Designing a minibinder against a Bacillaceae cupin

An aspartate in a surface loop marks this site on Cupin, a protein from Bacillaceae. It has a glutamate for a neighbour and lies near a proline and a glycine from another stretch of the chain. The binder is a helical miniprotein of 94 residues.

Target sequence: MKLLSFQVESGRLITDFGSDFVHQLVTRFEGEAAVSLVHLPPGGTIGMHEARVPQLMIVCCGSAEVCGSNSRFSSVKAGDAAFWTTGERHETISDEGMTALILESPVLKEQDFKL

Starting binder sequence: SIEAVMEEMKRLFRELREAFANYDPNDPESGRRIERLLREIAEVLERNGLVTPEIREVLESMGGAGVDELQQLAKRLRRLVFGELVARRAAAAQ

Predicted starting complex, target first:
């Protein structure tokens, strides 16, 4: 499991066209992908299972605890992300509730994301 | 306070998850640890007035349950407990 941060501090301020937003490029690739949302209620879980393909989970709101192959849980909140490789067993739990975006693609690689 | 109960429940359910993961039918202490943690959760719920009718039904169903059924009941209990705590926190903020 790899923990990533897409917090505002890692983005770039864009002022073109009279704008005032921060842009955060997550990734760029060519290939098939599934993009989905996961909504965990308070006390909800994504039970322990293997990743079928590389998977990036980006926390959009709320918070969770995540683990990978070492079964050690780490905290993630909005703007944080976790990356799991193909075959990696992983689990997500949320005490207070969480919504996350999931990007799955066989072409994603750990080195595609800067630390 | 609701926040103190929230933090205590997070700890207890984390310990309970670990106790289920470490359960060994050949080690009676592993089963007793699960039962002690469930009893502690129930006691915290009772002294804080958090035992809803749905929570009571789940707690009563745990009597005589095997480990696999007990684990499913514990998952349902977790959903009910944190759902109730979040709802009460939201109500107190109004």
């Amino acid at each position: 499991m790899k923990l990533l941060s897409f917090q505002v501090e890692s983005g770039r301020l864009i002022t073109d066209f009279g704008s005032d937003f921060v842009h955060q490029l997550v990734t760029r690739f060519e290939g098939e992908a599934a993009v989905s949302l996961v909504h965990l209620p308070p006390g909800g879980t994504i039970g322990m299972h293997e990743a079928r393909v590389p998977q990036l989970m980006i926390v959009c709101c709320g918070s969770a605890e995540v683990c990978g192959s070492n079964s050690r849980f780490s905290s993630v909140k909005a703007g944080d992300a976790a990356f799991w490789t193909t075959g990696e067993r992983h689990e997500t739990i949320s005490d207070e509730g969480m919504t996350a975006l999931i990007l799955e693609s066989p072409v994603l690689k750990e080195q595609d994301f800067k630390l | 306070s609701i926040e103190a109960v929230m933090e205590e429940m997070k700890r207890l359910f984390r310990e309970l998850r670990e106790a289920f993961a470490n359960y060994d039918p050949n080690d009676p202490e592993s089963g007793r640890r699960i039962e002690r943690l469930l009893r502690e959760i129930a006691e915290v719920l009772e002294r804080n007035g958090l035992v809803t009718p749905e929570i009571r039904e789940v707690l009563e169903s745990m009597g005589g349950a095997g480990v696999d059924e007990l684990q499913q009941l514990a998952k349902r209990l977790r959903r009910l407990v944190f759902g109730e705590l979040v709802a009460r926190r939201a109500a107190a903020a109004q």

The aspartate is the target's Asp95, and its companions are Glu96, Pro42 and Gly43. The starting binder approaches them with helices 1 and 4. Every structure and outcome here is computed, so each verdict reflects how good an interface looks in prediction and has not been checked by experiment. Each variant is made from the running best and compared with it.

1. What happens when the binder's Lys75, on helix 4 with no lasting target contact, is changed to Leu? The mutation is predicted to be deleterious, and the starting design remains the running best. Leucine finds no regular partner either, so the contacts do not explain the loss. One possibility is that a hydrophobic group left in solvent is a poor exchange for a charged one.

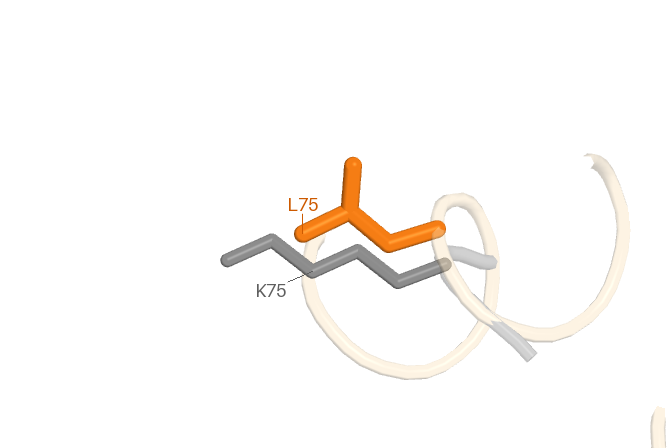
Binder Lys75 to Leu, with the old side chain gray and the new one orange; target residues, blue in these close-ups, are too distant to be drawn here. Dashes in these pictures mark polar contacts in a single prediction; only those that persist from model to model count as bonds in the text.

2. The binder's Arg78, on helix 4, hydrogen-bonds to the backbone of the target's Gly43 and Ser94, lies against Gly43 and Asp95, and forms a salt bridge with Asp95. How does Arg78 to Asn fare? It brings a large predicted loss and is dropped. The binder can no longer be placed reliably on the target. Asparagine can donate hydrogen bonds, but it is uncharged and probably too short to link the backbone with the aspartate.

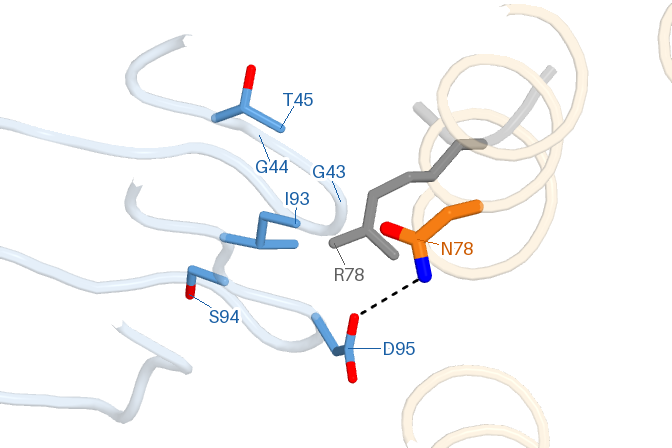
Binder Arg78 to Asn, beside target Gly43, Ser94 and Asp95.

3. One turn along helix 4, the binder's Phe82 rests on the target's Pro42, Gly43 and Asp95. What does Phe82 to Asp do? This variant is predicted to be strongly deleterious and is set aside. Its position on the target becomes uncertain. The likely cost is twofold: a broad nonpolar face against the proline disappears, and a negative charge arrives beside Asp95.

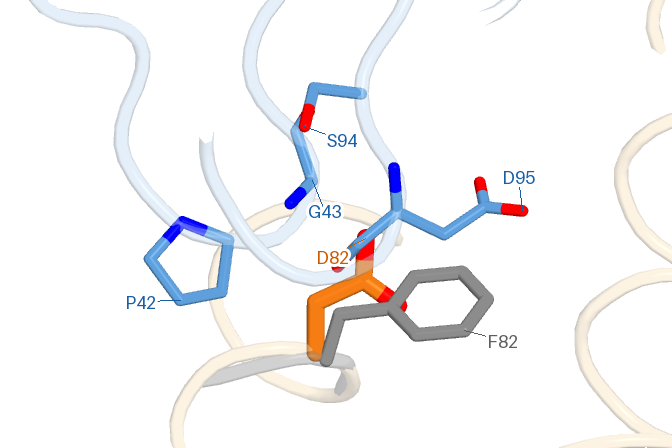
Binder Phe82 to Asp, overlaid on the earlier design's pose, with target Pro42, Gly43, Ser94 and Asp95.

4. On helix 1, the binder's Met6 only grazes the target's Glu96. What follows from Met6 to Gly? The result is a large predicted loss, and the running best is unchanged. No dependable binding arrangement emerges. So faint a contact hardly accounts for this; more likely, glycine destabilizes the helix or leaves a gap in the binder's own packing.

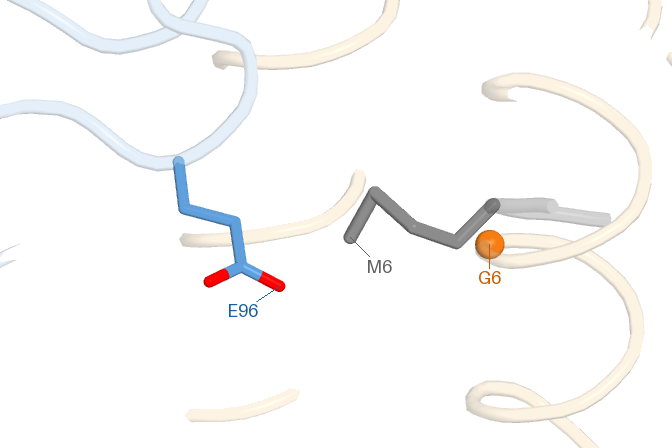
Binder Met6 to Gly, near target Glu96.

5. How does helix 4 respond to Gln71 to Tyr together with Arg78 to His? The binder's Gln71 has no settled target contact, while Arg78 ties together the target's Gly43, Ser94 and Asp95. The pair gives a predicted gain, and both mutations enter the running best. The binder's Tyr71 hydrogen-bonds to the target's Glu91. His78 gives up the bond to Ser94, but still lies against Gly43 and Asp95 and hydrogen-bonds to both, using the backbone of the glycine. Elsewhere, the binder's Glu18 forms a salt bridge and Asn22 a hydrogen bond with the target's Arg72, and the binder's Lys75 pairs with Glu91. The wider interface plausibly explains the gain, though neither mutation can be credited alone.

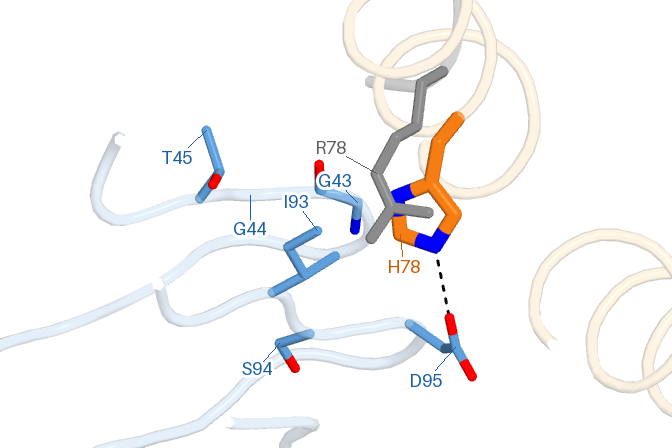
Binder Arg78 to His, with target Gly43, Ser94 and Asp95.

6. The binder's Asn22, in helix 1, now hydrogen-bonds to the target's Arg72. What is the effect of Asn22 to Asp? It is predicted to be beneficial, and Asp22 is carried forward. The contact with Arg72 becomes a salt bridge, and the binder's Tyr71 also settles against the target's Glu91. Aspartate has nearly the shape of asparagine, so it probably adds electrostatic attraction without upsetting the fit.

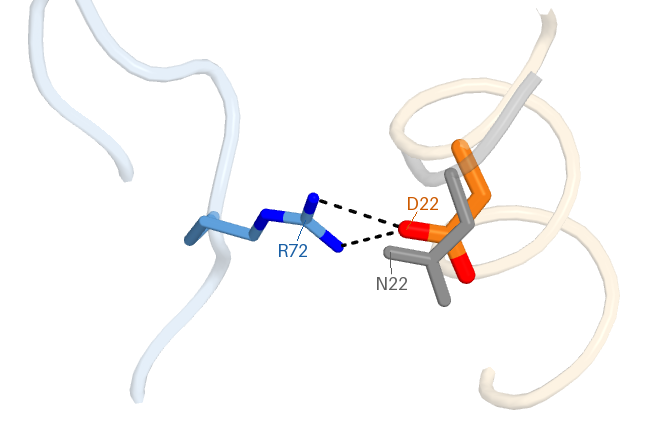
Binder Asn22 to Asp, facing target Arg72.

7. Next door, the binder's Ala21 sits against the target's Ser71 and Arg72. How does Ala21 to Asp turn out? A large predicted loss rules it out. Asp21 keeps no lasting target contact, the binder's Arg17 leaves the target's Phe73, and Tyr71 of the binder loses its close fit against the target's Glu91. The spot seems too snug for a larger, charged group. Having an arginine nearby does not give every acid the room and direction to reach it.

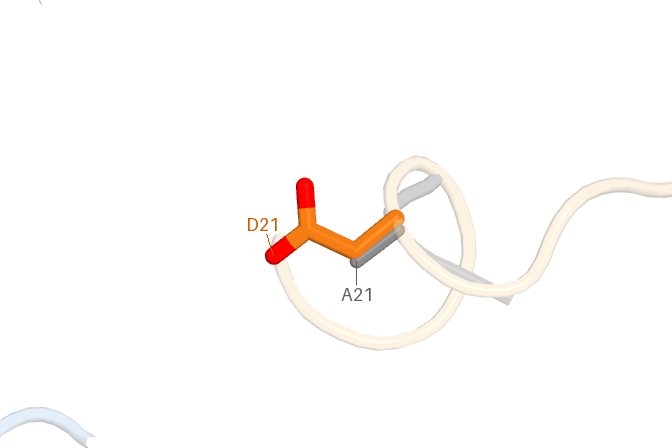
Binder Ala21 to Asp, with the old binder overlaid on the new pose and no target residue near enough to be drawn.

8. On helix 4, the binder's His78 hydrogen-bonds to the target's Gly43 and Asp95, and Arg89 forms a salt bridge with the target's Glu96. What comes of His78 to Leu combined with Arg89 to His? Together they are predicted to be strongly deleterious, and neither is kept. Leu78 touches only Gly43, and His89 has no regular partner. A new salt bridge from the binder's Arg17 to Asp95 evidently does not compensate. Both mutations remove polar links to the acidic loop, and their shares of the loss cannot be separated.

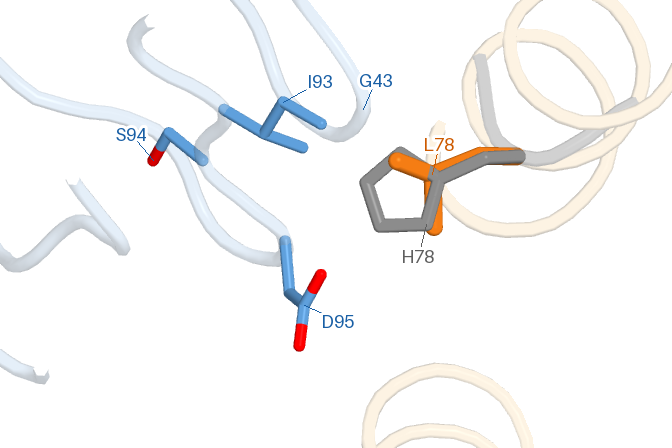
Binder His78 to Leu, near target Gly43, Ile93, Ser94 and Asp95.

9. What about changing the binder's His78 to Phe alone, exchanging the ring that hydrogen-bonds to the target's Gly43 and Asp95 for a nonpolar one? This produces a large predicted loss, so histidine stays. Phe78 lies against Gly43, Ser94 and Asp95 but cannot hydrogen-bond to them. The binder's Arg14, Arg17 and Val86 gain contacts with the target's Glu65, Ile93 and Glu96, respectively. Meanwhile the binder's Ala21 leaves the target's Arg72, Tyr71 no longer rests on the target's Glu91, and Lys75 loses its salt bridge there. Filling the space appears insufficient: position 78 seems to need a hydrogen-bond donor with enough reach.

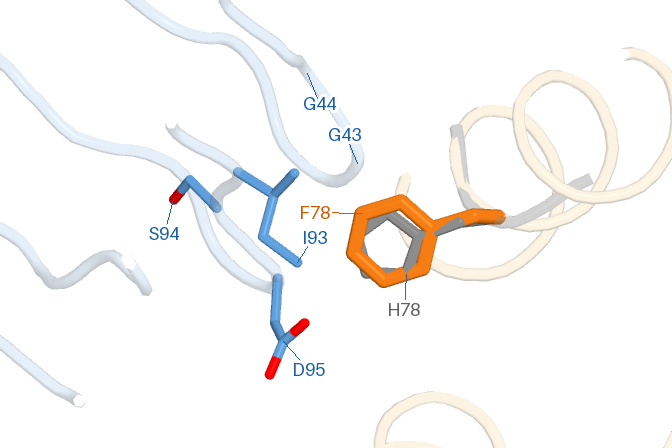
Binder His78 to Phe, with target Gly43, Ser94 and Asp95.

10. The binder's Arg17, on helix 1, lies against the target's Phe73. What does Arg17 to Gln bring? The predicted loss is large, and the variant is discarded. Gln17 merely brushes the target's Glu65, Phe73 and Ile93, and the binder's Tyr71 loosens against the target's Glu91. Arginine's long chain and flat, charged tip probably suit an aromatic ring flanked by acids better than a shorter, neutral amide does.

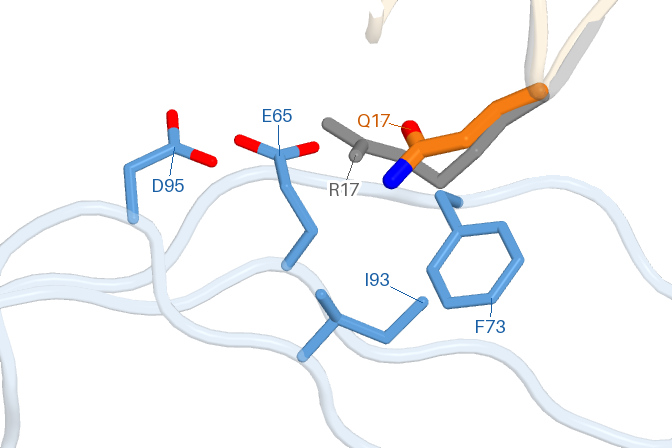
Binder Arg17 to Gln, among target Glu65, Phe73, Ile93 and Asp95.

11. In the running best, the binder's Lys75 forms a salt bridge with the target's Glu91. How does Lys75 to Leu fare in this setting? It is predicted to be beneficial and joins the running best. Leu75 gives up the salt bridge and nestles against the target's Thr45 and Ile93, where burying nonpolar surface is apparently worth more. The same mutation was a predicted loss in the first variant, where it reached nothing. The intervening mutations have presumably brought this part of helix 4 closer to the target, so a result from one background need not hold in another.

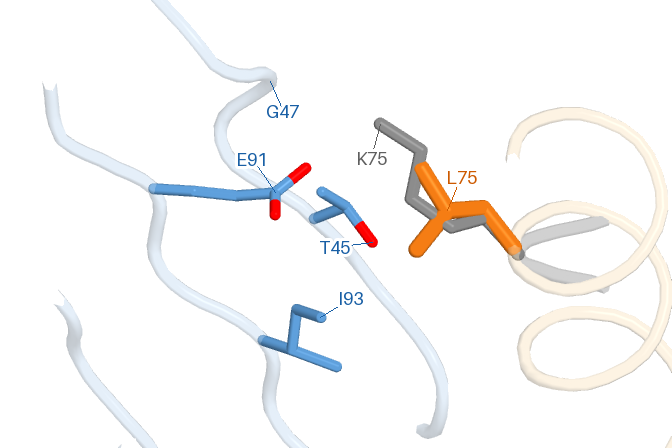
Binder Lys75 to Leu, with target Thr45, Glu91 and Ile93.

12. The binder's Glu18, on helix 1, now only skims the target's Arg72, while Phe82 covers the target's Pro42 and Asp95. What is the outcome of Glu18 to Met with Phe82 to Leu? The pair is a predicted loss and is not retained. Met18 has no steady partner, and Leu82 keeps Asp95 but misses Pro42. The binder's Ala21 leaves Arg72, although Arg17 gains salt bridges to the target's Glu65 and Asp95 and touches Ile93. Uncovering the proline is a plausible cause, but the mutation at position 18 may contribute.

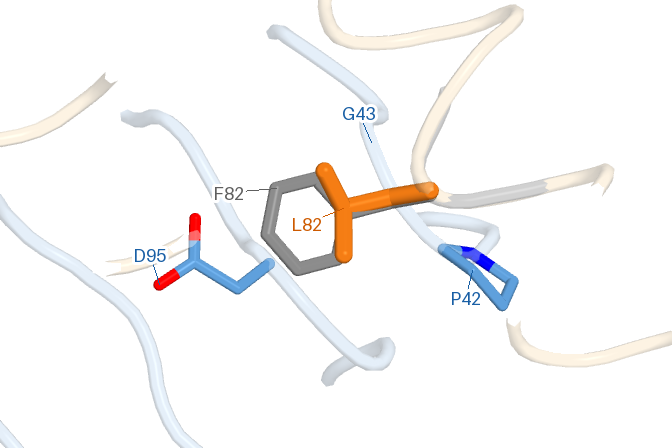
Binder Phe82 to Leu, near target Pro42, Gly43 and Asp95.

13. What if the binder's Phe82, which rests on the target's Pro42 and Asp95, is changed to His? The mutation is predicted to be strongly deleterious, and phenylalanine stays. The modelled binder has no well-defined seat on the target. Histidine is aromatic but smaller and more polar. Taken with the aspartate and leucine variants, this suggests that the position needs both size and hydrophobicity.

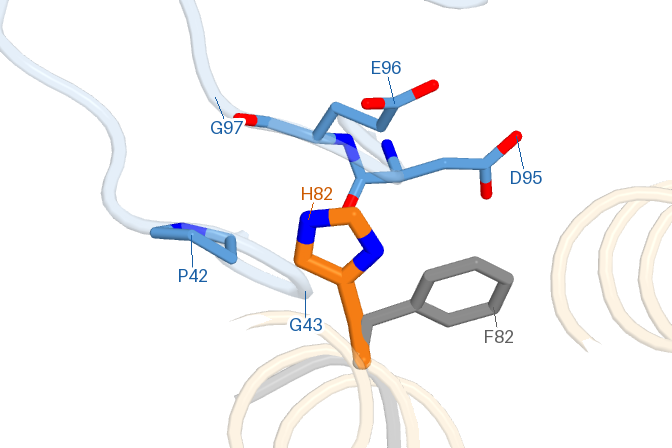
Binder Phe82 to His, overlaid on the earlier design's pose, with target Pro42, Gly43, Asp95 and Glu96.

14. The binder's Leu75 touches both Thr45 and Ile93 of the target. How does Leu75 to Val compare? Valine gives a predicted loss, leaving leucine in place. Val75 still meets Thr45 but no longer reaches Ile93. Being a carbon shorter, it probably cannot span the patch, and its branching near the backbone is also less suited to a helix.

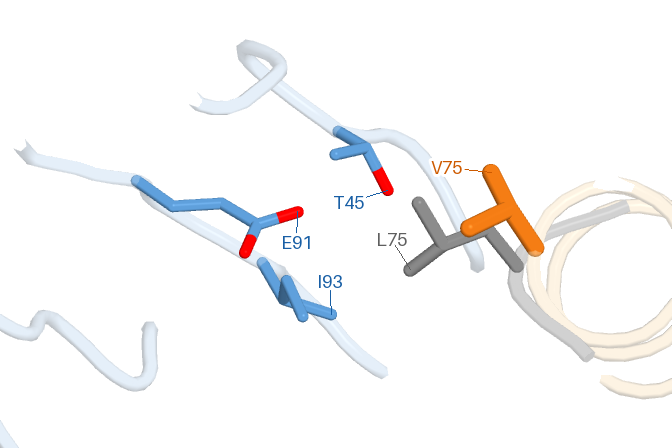
Binder Leu75 to Val, with target Thr45, Glu91 and Ile93.

15. The binder's Met6 now lies against the target's Glu96. What does Met6 to Ile do? It is predicted to be neutral, and the running best keeps methionine. Ile6 makes only glancing contact with Glu96, which suggests that this contact matters little. Set beside the glycine variant, the result points to a bulky hydrophobic residue here mainly supporting the binder's own structure.

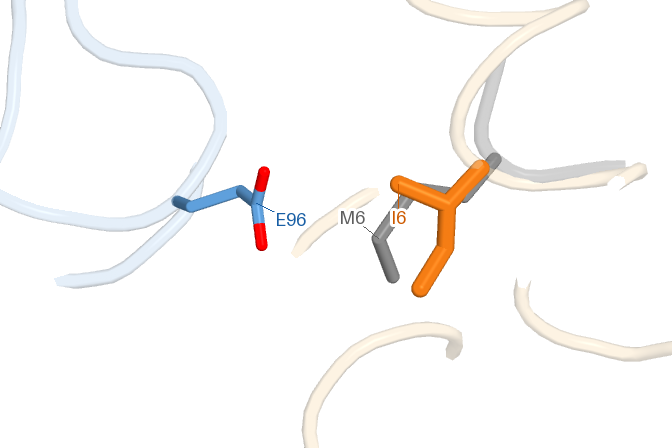
Binder Met6 to Ile, near target Glu96.

16. On helix 1, the binder's Lys10 lies along the target's Asp95 and Glu96 and forms a salt bridge with the latter, while Ala21 touches the target's Arg72. What results from Lys10 to Val with Ala21 to Met? The combination yields a large predicted loss and is not adopted. Val10 retains only the contact with Asp95. Met21 leaves Arg72 and just grazes the target's Ser71 and Phe73. The missing salt bridge, crowding at position 21, or both could be responsible.

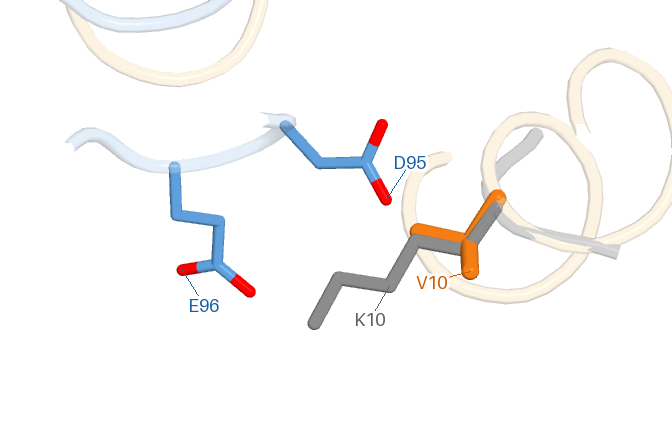
Binder Lys10 to Val, beside target Asp95 and Glu96.

The best design overall is variant 11, which carries Asn22 to Asp, Gln71 to Tyr, Lys75 to Leu and Arg78 to His. It shows a large predicted gain over the start, and its interface is modelled with confidence.

Final binder sequence: SIEAVMEEMKRLFRELREAFADYDPNDPESGRRIERLLREIAEVLERNGLVTPEIREVLESMGGAGVDELYQLALRLHRLVFGELVARRAAAAQ

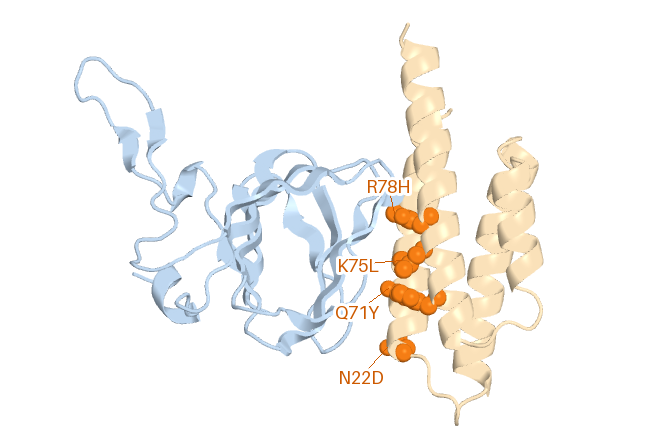
The whole final complex, with the target pale blue, the binder pale orange and the side chains that differ from the start as orange spheres.

On helix 4 of the binder, the predictions favor a large nonpolar ring at position 82 over the target's Pro42, and a donor at 78 that reaches both the Gly43 backbone and Asp95. Histidine and arginine each make those links. Leucine at 75 is favored once it can span the target's Thr45 and Ile93. Tyrosine at 71 meets the target's Glu91, though it was introduced only together with His78. The binder's Arg79 and Val86 add contacts around Pro42, but were never varied.

On helix 1, the predictions favor arginine at 17 against the target's Phe73, a small residue at 21, an acid at 22 for the target's Arg72, and hydrophobic bulk at 6. The binder's Lys10 and Arg89 offer positive charge to the target's Glu96 and look worth keeping, although each was changed only in a pair. The predictions weigh against glycine at 6, a shorter neutral residue at 17, a larger or charged one at 21, a shortened side chain at 75, short or nonpolar residues at 78, and polar ones at 82.